# Designing a nanobody against EthD

The target is ethyl tert-butyl ether degradation protein EthD, from Bacteroidota.

Target sequence: MLLFFFLTSLNAFSQQSHSDEGLFKIAIMYPNAEGNTFNIEYYKTKHMPYVAAMLGSNLIKYTIEEGLSNVIPGQPLPYMAIGTFYVKNVEDYQKAIGPNITEIRADFANYTNAIPVILISEVVY

Starting nanobody (numbered sequentially, without an antibody scheme): QVQLVESGGGLVQAGGSLRLSCAVSGRTFSELSFGWFRQAPGKEREFVAGISWNGGSTYVADSAKGRFTISRDNAKNSVYLQMDSLKPEDTALYYCAAIDFFLGGITPRASWYEYWGQGTQVTVSS

In silico complex, binder last:
Amino acid sequence: MLLFFFLTSLNAFSQQSHSDEGLFKIAIMYPNAEGNTFNIEYYKTKHMPYVAAMLGSNLIKYTIEEGLSNVIPGQPLPYMAIGTFYVKNVEDYQKAIGPNITEIRADFANYTNAIPVILISEVVY
Amino acid sequence: QVQLVESGGGLVQAGGSLRLSCAVSGRTFSELSFGWFRQAPGKEREFVAGISWNGGSTYVADSAKGRFTISRDNAKNSVYLQMDSLKPEDTALYYCAAIDFFLGGITPRASWYEYWGQGTQVTVSS
């Protein structure tokens, strides 16, 4: 009984630690530059749910991060916020977003004046 | 409707030069990154060169490095491929391809590009 519970707990922890391997990340990073603003509440409650709904079953999860500090002394935050989609397939992300890109870009004005930096990557561990 | 129209192809002797152009309409040109691809008969489509949406980065495939140069002119809504020191192995149909920077950057992955031209033929004789 006790050994079985211990092994079950270890397996659950190990499984959770590697559950994202093989997924692709679309990291949308909003630079912190002079004059840039970011409305996190609109982004969290309106923009990101709106875009996420387009992705369907290709979307595994998404995260929204708020910038806290730059570790280089005297430097401003590099990014105000980061929104990340975790997807099974990049081409399916592109096919879902592409036809709607004009509307998606038009919605930027409701939460930011920043031009995002976008990194597409694969989770390797 | 987004359209990419290539031009500037033709027949040239080995060691010669050509400049390919890709004229773009139907989208905001400055939102797009571009790639040039080529395909010889019976072969897979091959990445040749790419340029970022803001012009800040360019890449040239190893097979073309030092011989080909990619550039863009926002005033003319055009992308160019300058091809120097041409070899018979450069004979192919050359395609311009584009992707919105929000969907992806410069990549050799042809399937990531949203828009494609019809191609312009380049033939290099020995």
């Amino acid at each position: 009984m006790l050994l079985f519970f211990f092994l079950t707990s270890l397996n659950a922890f190990s499984q959770q630690s590697h559950s994202d391997e093989g997924l692709f990340k679309i990291a949308i990073m909003y630079p912190n530059a002079e004059g840039n603003t970011f409305n996190i509440e609109y982004y969290k409650t309106k923009h990101m749910p709106y875009v996420a709904a387009m992705l369907g079953s290709n979307l595994i999860k998404y995260t929204i991060e708020e910038g806290l500090s730059n570790v280089i002394p005297g430097q401003p935050l590099p990014y105000m916020a980061i929104g990340t989609f975790y997807v099974k397939n990049v081409e399916d992300y592109q096919k879902a977003i592409g036809p709607n890109i004009t509307e998606i870009r038009a919605d930027f004005a409701n939460y930011t004046n920043a031009i995002p930096v976008i990194l597409i990557s694969e989770v390797v561990y | 409707q987004v359209q990419l129209v290539e031009s500037g192809g033709g027949l040239v002797q080995a060691g010669g030069s050509l400049r390919l152009s890709c004229a773009v309409s139907g989208r905001t040109f400055s939102e797009l990154s571009f790639g040039w691809f080529r395909q010889a008969p019976g072969k897979e489509r091959e990445f040749v060169a790419g340029i970022s949406w803001n012009g800040g980065s360019t890449y040239v495939a190893d097979s073309a490095k030092g011989r080909f140069t990619i550039s863009r002119d926002n005033a003319k809504n055009s992308v160019y491929l300058q091809m120097d020191s041409l070899k018979p192995e450069d004979t192919a149909l050359y395609y311009c391809a584009a992707i919105d920077f929000f969907l992806g950057g410069i990549t050799p992955r042809a399937s990531w590009y949203e828009y494609w031209g019809q191609g312009t033929q380049v033939t290099v004789s020995s």

Every structure and outcome here is a computer's prediction of the interface, and none is a laboratory measurement.

## Round 1: Glu31Tyr and Trp112Gln

These mutations are predicted to impair binding severely, and the variant cannot be placed reliably. In the starting design, Glu31 in CDR1 forms a salt bridge with target Arg105, and Trp112 in CDR3 covers target Val90, Glu91, Gln94 and Ile120. Tyrosine lacks the charge and glutamine the broad ring, so either loss could be responsible. The starting sequence remains the working design.

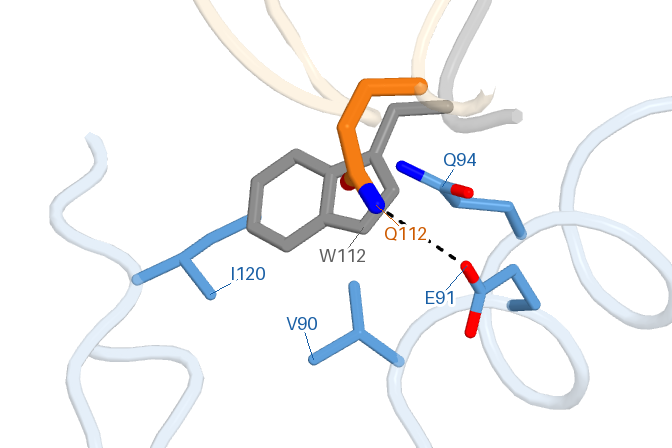
Trp112Gln near target Val90, Glu91, Gln94 and Ile120, with the old side chain gray, the new one orange and target residues blue. Dashes in these pictures mark polar contacts in a single prediction; only those that persist from model to model count as bonds in the text.

## Round 2: Phe102Leu and Trp112Phe

The predicted effect on binding is favorable. In CDR3, Leu102 keeps phenylalanine's contacts with target Ile101, Phe108 and Ile118, trading Ile97 and Ile104 for Arg105 and Pro116. Phe112 loses target Ile120 but keeps Val90, Glu91 and Gln94, adding a backbone hydrogen bond to Gln94. Binder Leu103 also reaches target Ile101.

Somewhat smaller hydrophobic groups may let the loop settle better, though neither mutation can be credited alone. Both enter the working design.

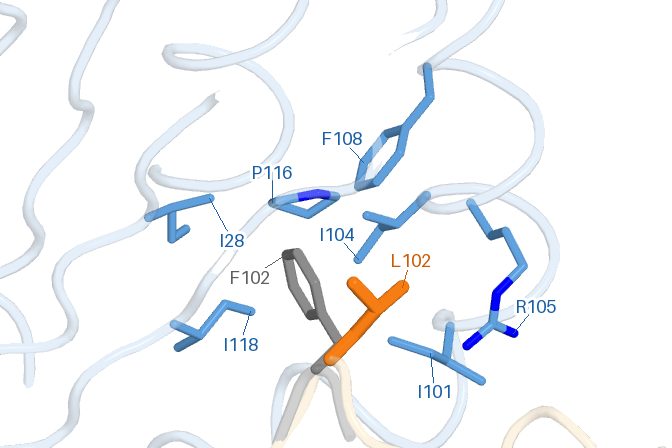
Phe102Leu among target Ile101, Arg105, Phe108, Pro116 and Ile118.

## Round 3: Trp53Tyr and Arg109Lys

With these mutations, predicted binding appears essentially unaffected. Trp53 in CDR2 rests against target Ile115, which tyrosine only grazes. Arg109 in CDR3 brushes target Phe24, while lysine finds no lasting partner. Both contacts seem peripheral enough to tolerate conservative changes. Neither mutation is kept.

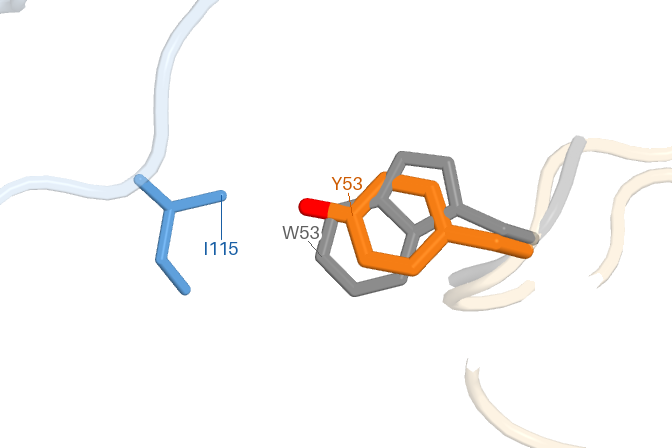
Trp53Tyr beside target Ile115.

## Round 4: Asp100Ile and Leu102Ile

This pair is expected to cause a major impairment, leaving no dependable model of the complex. Isoleucine cannot reproduce the salt bridge from Asp100 in CDR3 to target Arg105. At 102, it branches closer to the backbone than leucine and may fit poorly between target Ile101 and Phe108. The working design stands.

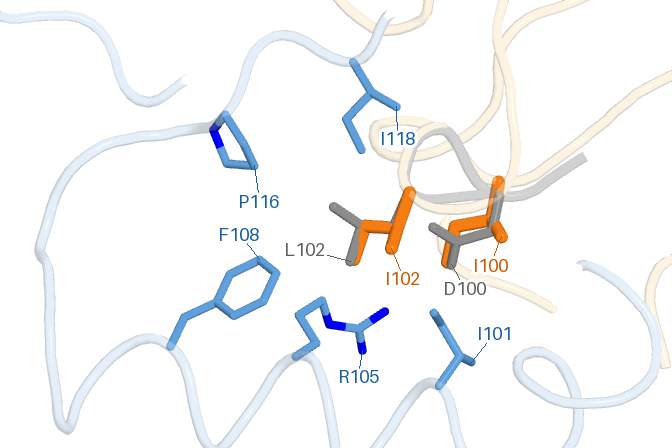
Asp100Ile and Leu102Ile near target Ile101, Arg105 and Phe108.

## Round 5: Leu103Gly and Glu114Arg

The computed effect of these CDR3 mutations is about neutral. Gly103 keeps the backbone hydrogen bond to target Gln94 but loses leucine's packing against Gln94, Ile97, Gly98 and Ile101. Whereas Glu114 skims target Gly98, arginine lies against Gln94 and Lys95.

The nanobody also repositions. Its Asp100 loses the salt bridge, its Phe101 leaves target Ile115, and its Arg27 escapes the like charge of target Arg105. Binder Arg27 and Ser30 now hydrogen-bond to the target's Gly98 backbone and Arg105, respectively, and binder Glu31 meets target Ile101. Gains plausibly offset losses, and the variant is set aside.

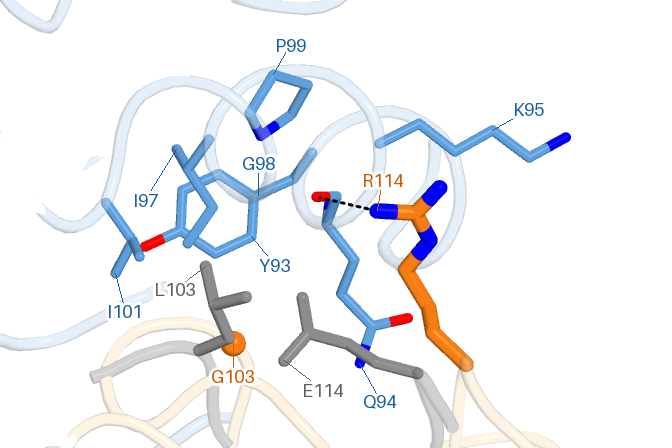
Leu103Gly and Glu114Arg near target Gln94, Lys95, Ile97 and Gly98.

## Round 6: Phe101Ala and Phe112Leu

In the presence of this pair, modelled binding appears greatly diminished. Binder Phe101 in CDR3 leans on target Ile115, whereas alanine only just reaches Ile118. Leu112 retains target Glu91 and Gln94 but loses Val90 and the backbone hydrogen bond. A new contact between binder Asp100 and target Ile101 apparently cannot make up for two missing rings. Both phenylalanines stay.

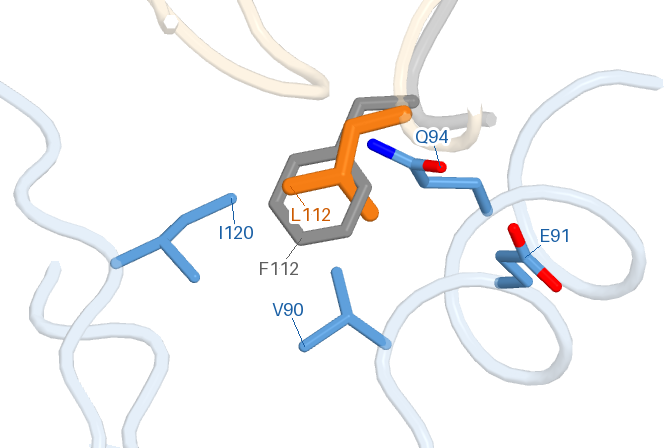
Phe112Leu near target Val90, Glu91, Gln94 and Ile120.

## Round 7: Ser111Asn and Phe112Ala

These CDR3 mutations are predicted to impair binding. Asn111 preserves serine's hydrogen bond to target Glu91 but not its close packing. Ala112 gives up the ring's contacts and the backbone hydrogen bond, merely brushing target Gln94, while binder Asp100 again meets target Ile101.

The decline is milder than in round 6 despite a smaller residue at 112, hinting that binder Phe101 matters in its own right. The working design is unchanged.

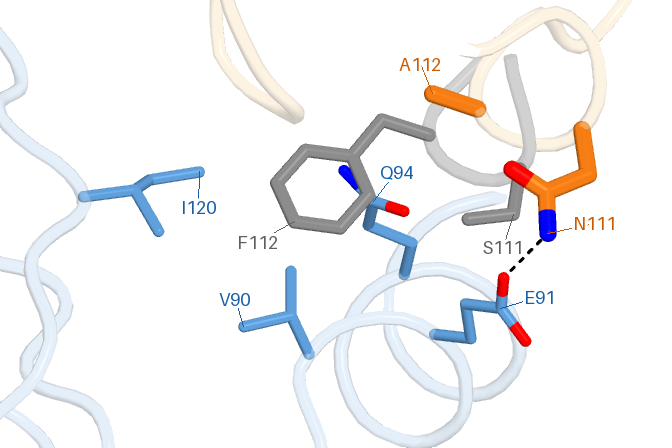
Ser111Asn and Phe112Ala near target Val90, Glu91 and Gln94.

## Round 8: Leu103His and Arg109Asn

The predicted effect is strongly detrimental, and no trustworthy binding arrangement emerges. Leu103 lies along the target helix at Gln94, Ile97 and Gly98. Since glycine is tolerated in round 5, an awkward fit of histidine's ring seems likelier than simple loss of packing. Arg109 has only a faint contact with target Phe24, but replacing it could disturb the loop. Both mutations are dropped.

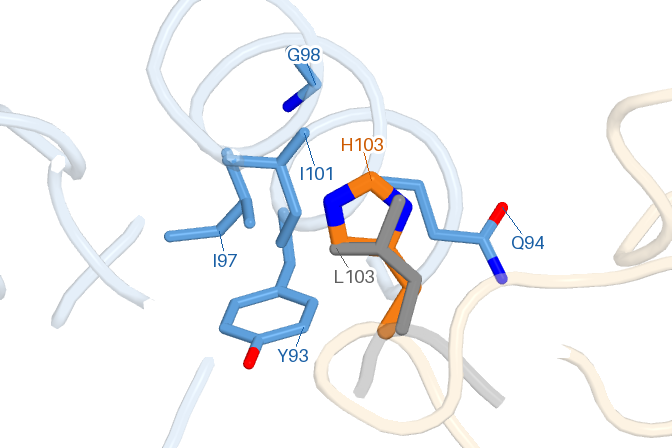
Leu103His beside target Gln94, Ile97, Gly98 and Ile101.

## Round 9: Asp100Trp and Gly104Val

With these mutations, predicted binding appears sharply reduced, and the nanobody's placement becomes uncertain. Tryptophan puts a bulky neutral ring where Asp100 pairs with target Arg105. Gly104 in CDR3 has little contact beyond a touch of target Ile120, but valine may restrict a backbone shape the loop needs. Neither is retained.

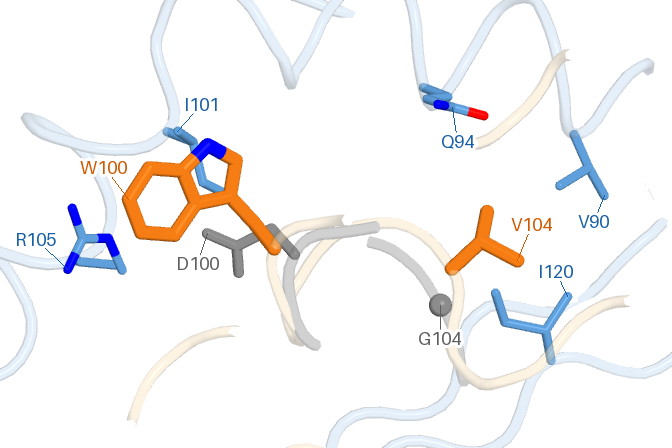
Asp100Trp and Gly104Val near target Gln94, Ile101, Arg105 and Ile120.

## Round 10: Ile99Val and Leu103Asn

This CDR3 pair brings a predicted improvement in binding. Val99, like isoleucine, hardly contacts target Gln94. Asn103 lets go of target Gly98 and Ile101, but keeps the backbone hydrogen bond to Gln94 and the packing against Gln94 and Ile97. Its side chain adds a hydrogen bond to Gln94's backbone, and binder Asp100 gains contact with target Ile101.

A compact amide may suit this spot by securing the loop to the helix, although valine's share is unknown. Both mutations join the working design.

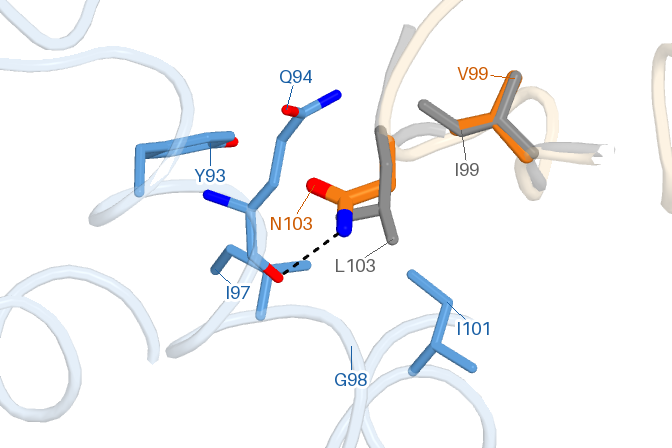
Ile99Val and Leu103Asn near target Gln94, Ile97, Gly98 and Ile101.

## Round 11: Glu31Arg and Leu102Asp

The computed effect on binding is very unfavorable, with no credible docked structure. Arg31 replaces the salt bridge to target Arg105 with likely repulsion. Asp102 brings a charge to where leucine nestles against target Ile101, Arg105, Phe108 and Pro116, and burying it on this largely nonpolar patch would be costly. The working design stands.

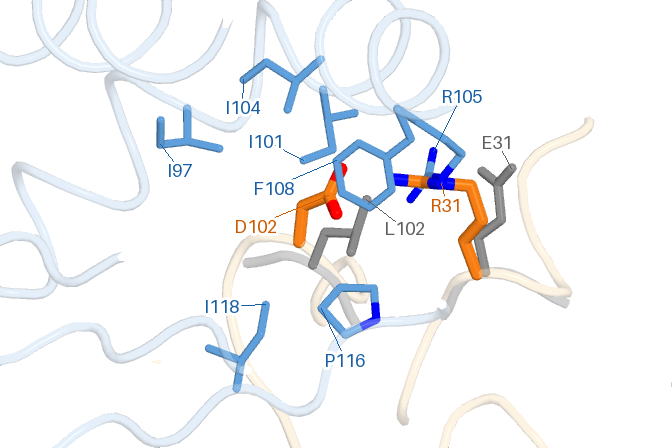
Glu31Arg and Leu102Asp, with the variant laid onto the earlier design's pose, near target Ile101, Arg105, Phe108 and Pro116.

## Round 12: Ser111Ile and Glu114Asp

In the presence of these mutations, modelled binding appears much weaker, and the complex cannot be modelled with confidence. Isoleucine adds bulk and lacks the hydroxyl with which Ser111 can hydrogen-bond to target Glu91. Glu114 only skims target Gln94 and Gly98, so position 111 is the likelier, though unproven, cause. Neither mutation is kept.

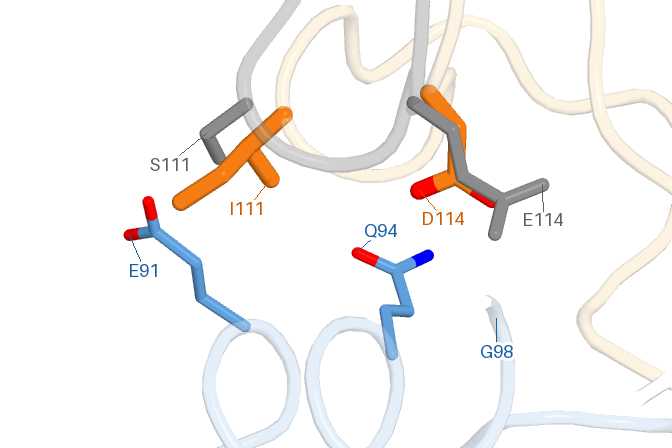
Ser111Ile and Glu114Asp near target Glu91, Gln94 and Gly98.

## Round 13: Arg27Tyr

This mutation is predicted to improve binding. Arg27 in CDR1 holds a positive charge near target Arg105, while neutral tyrosine just brushes target Ile101. With so little new contact, relief of repulsion is the likely explanation. Tyr27 enters the working design.

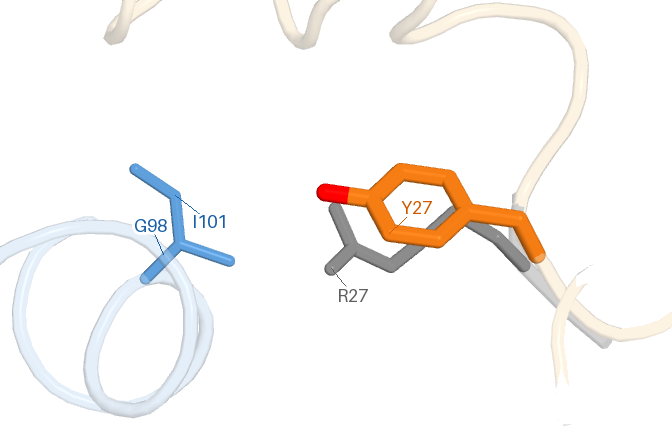
Arg27Tyr near target Gly98 and Ile101.

## Round 14: Asn103Pro and Ser111Arg

The predicted effect is severely detrimental, and no convincing placement is found. Proline has neither a backbone NH nor a side-chain amide, threatening both of Asn103's hydrogen bonds to target Gln94. Arginine could in principle pair with target Glu91, but may be too long for serine's space. The working design keeps Asn103 and Ser111.

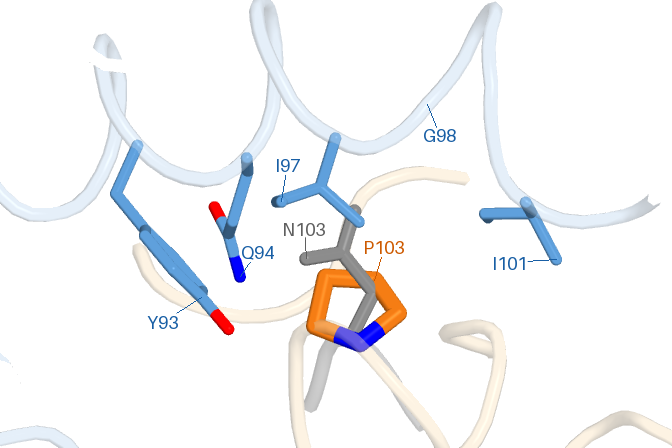
Asn103Pro beside target Gln94, Ile97 and Gly98.

## Round 15: Asp100Gln

With this mutation, computed binding appears greatly diminished, and the binding mode is unresolved. Asp100 touches target Ile101 and forms a salt bridge with Arg105, whereas glutamine is longer and uncharged. This lone change suggests that polarity is not enough, consistent with the isoleucine and tryptophan variants. In round 5, aspartate remains and new contacts may compensate for the lost bridge. Asp100 stays.

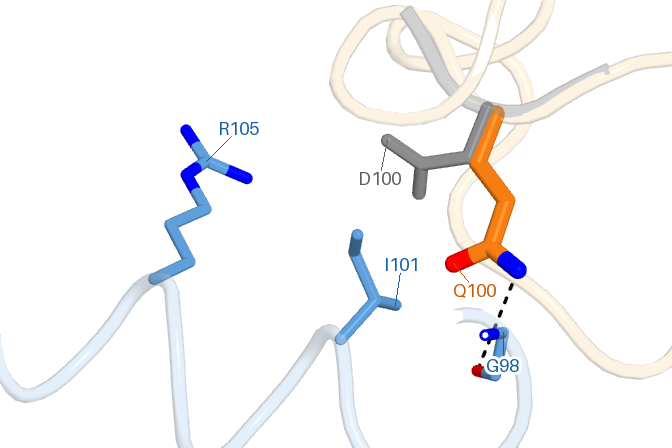
Asp100Gln near target Gly98, Ile101 and Arg105.

## The final design

The best design comes from round 13 and carries Arg27Tyr, Ile99Val, Phe102Leu, Leu103Asn and Trp112Phe. It is predicted to bind far better than the start, with a confidently modelled interface.

Final sequence: QVQLVESGGGLVQAGGSLRLSCAVSGYTFSELSFGWFRQAPGKEREFVAGISWNGGSTYVADSAKGRFTISRDNAKNSVYLQMDSLKPEDTALYYCAAVDFLNGGITPRASFYEYWGQGTQVTVSS

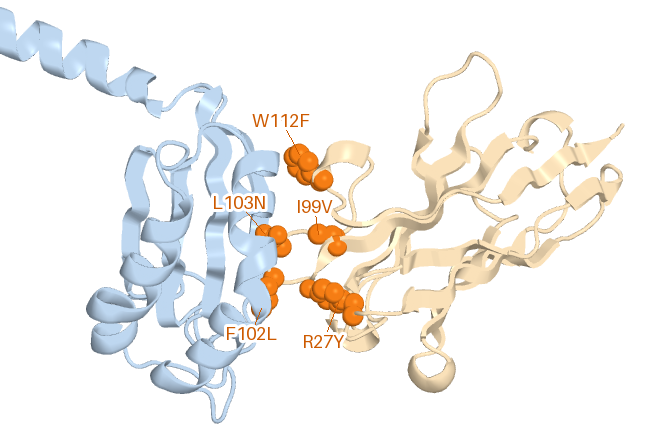
The final complex, with the target pale blue, the binder pale orange and side chains that differ from the start as orange spheres.

## What the target wants

Around target Arg105, the predictions favor acidic binder residues at 31 and 100 and a neutral one at 27. Only positions 27 and 100 are tested singly, so the other preferences are less certain.

The target's nonpolar surface appears to suit binder Leu102 against Ile101, Phe108 and Pro116, with aromatic rings at binder positions 53 and 101 against Ile115. Along the helix bearing target Val90, Glu91 and Gln94, the predictions favor a small hydrogen bond donor at binder position 111, phenylalanine at 112 and asparagine at 103.

They argue against replacing binder Asp100 or putting positive charge near target Arg105. Other binder changes to treat with caution are charge or branching next to the backbone at 102, histidine or proline at 103, bulk at 104 or 111, and loss of the rings at 101 and 112.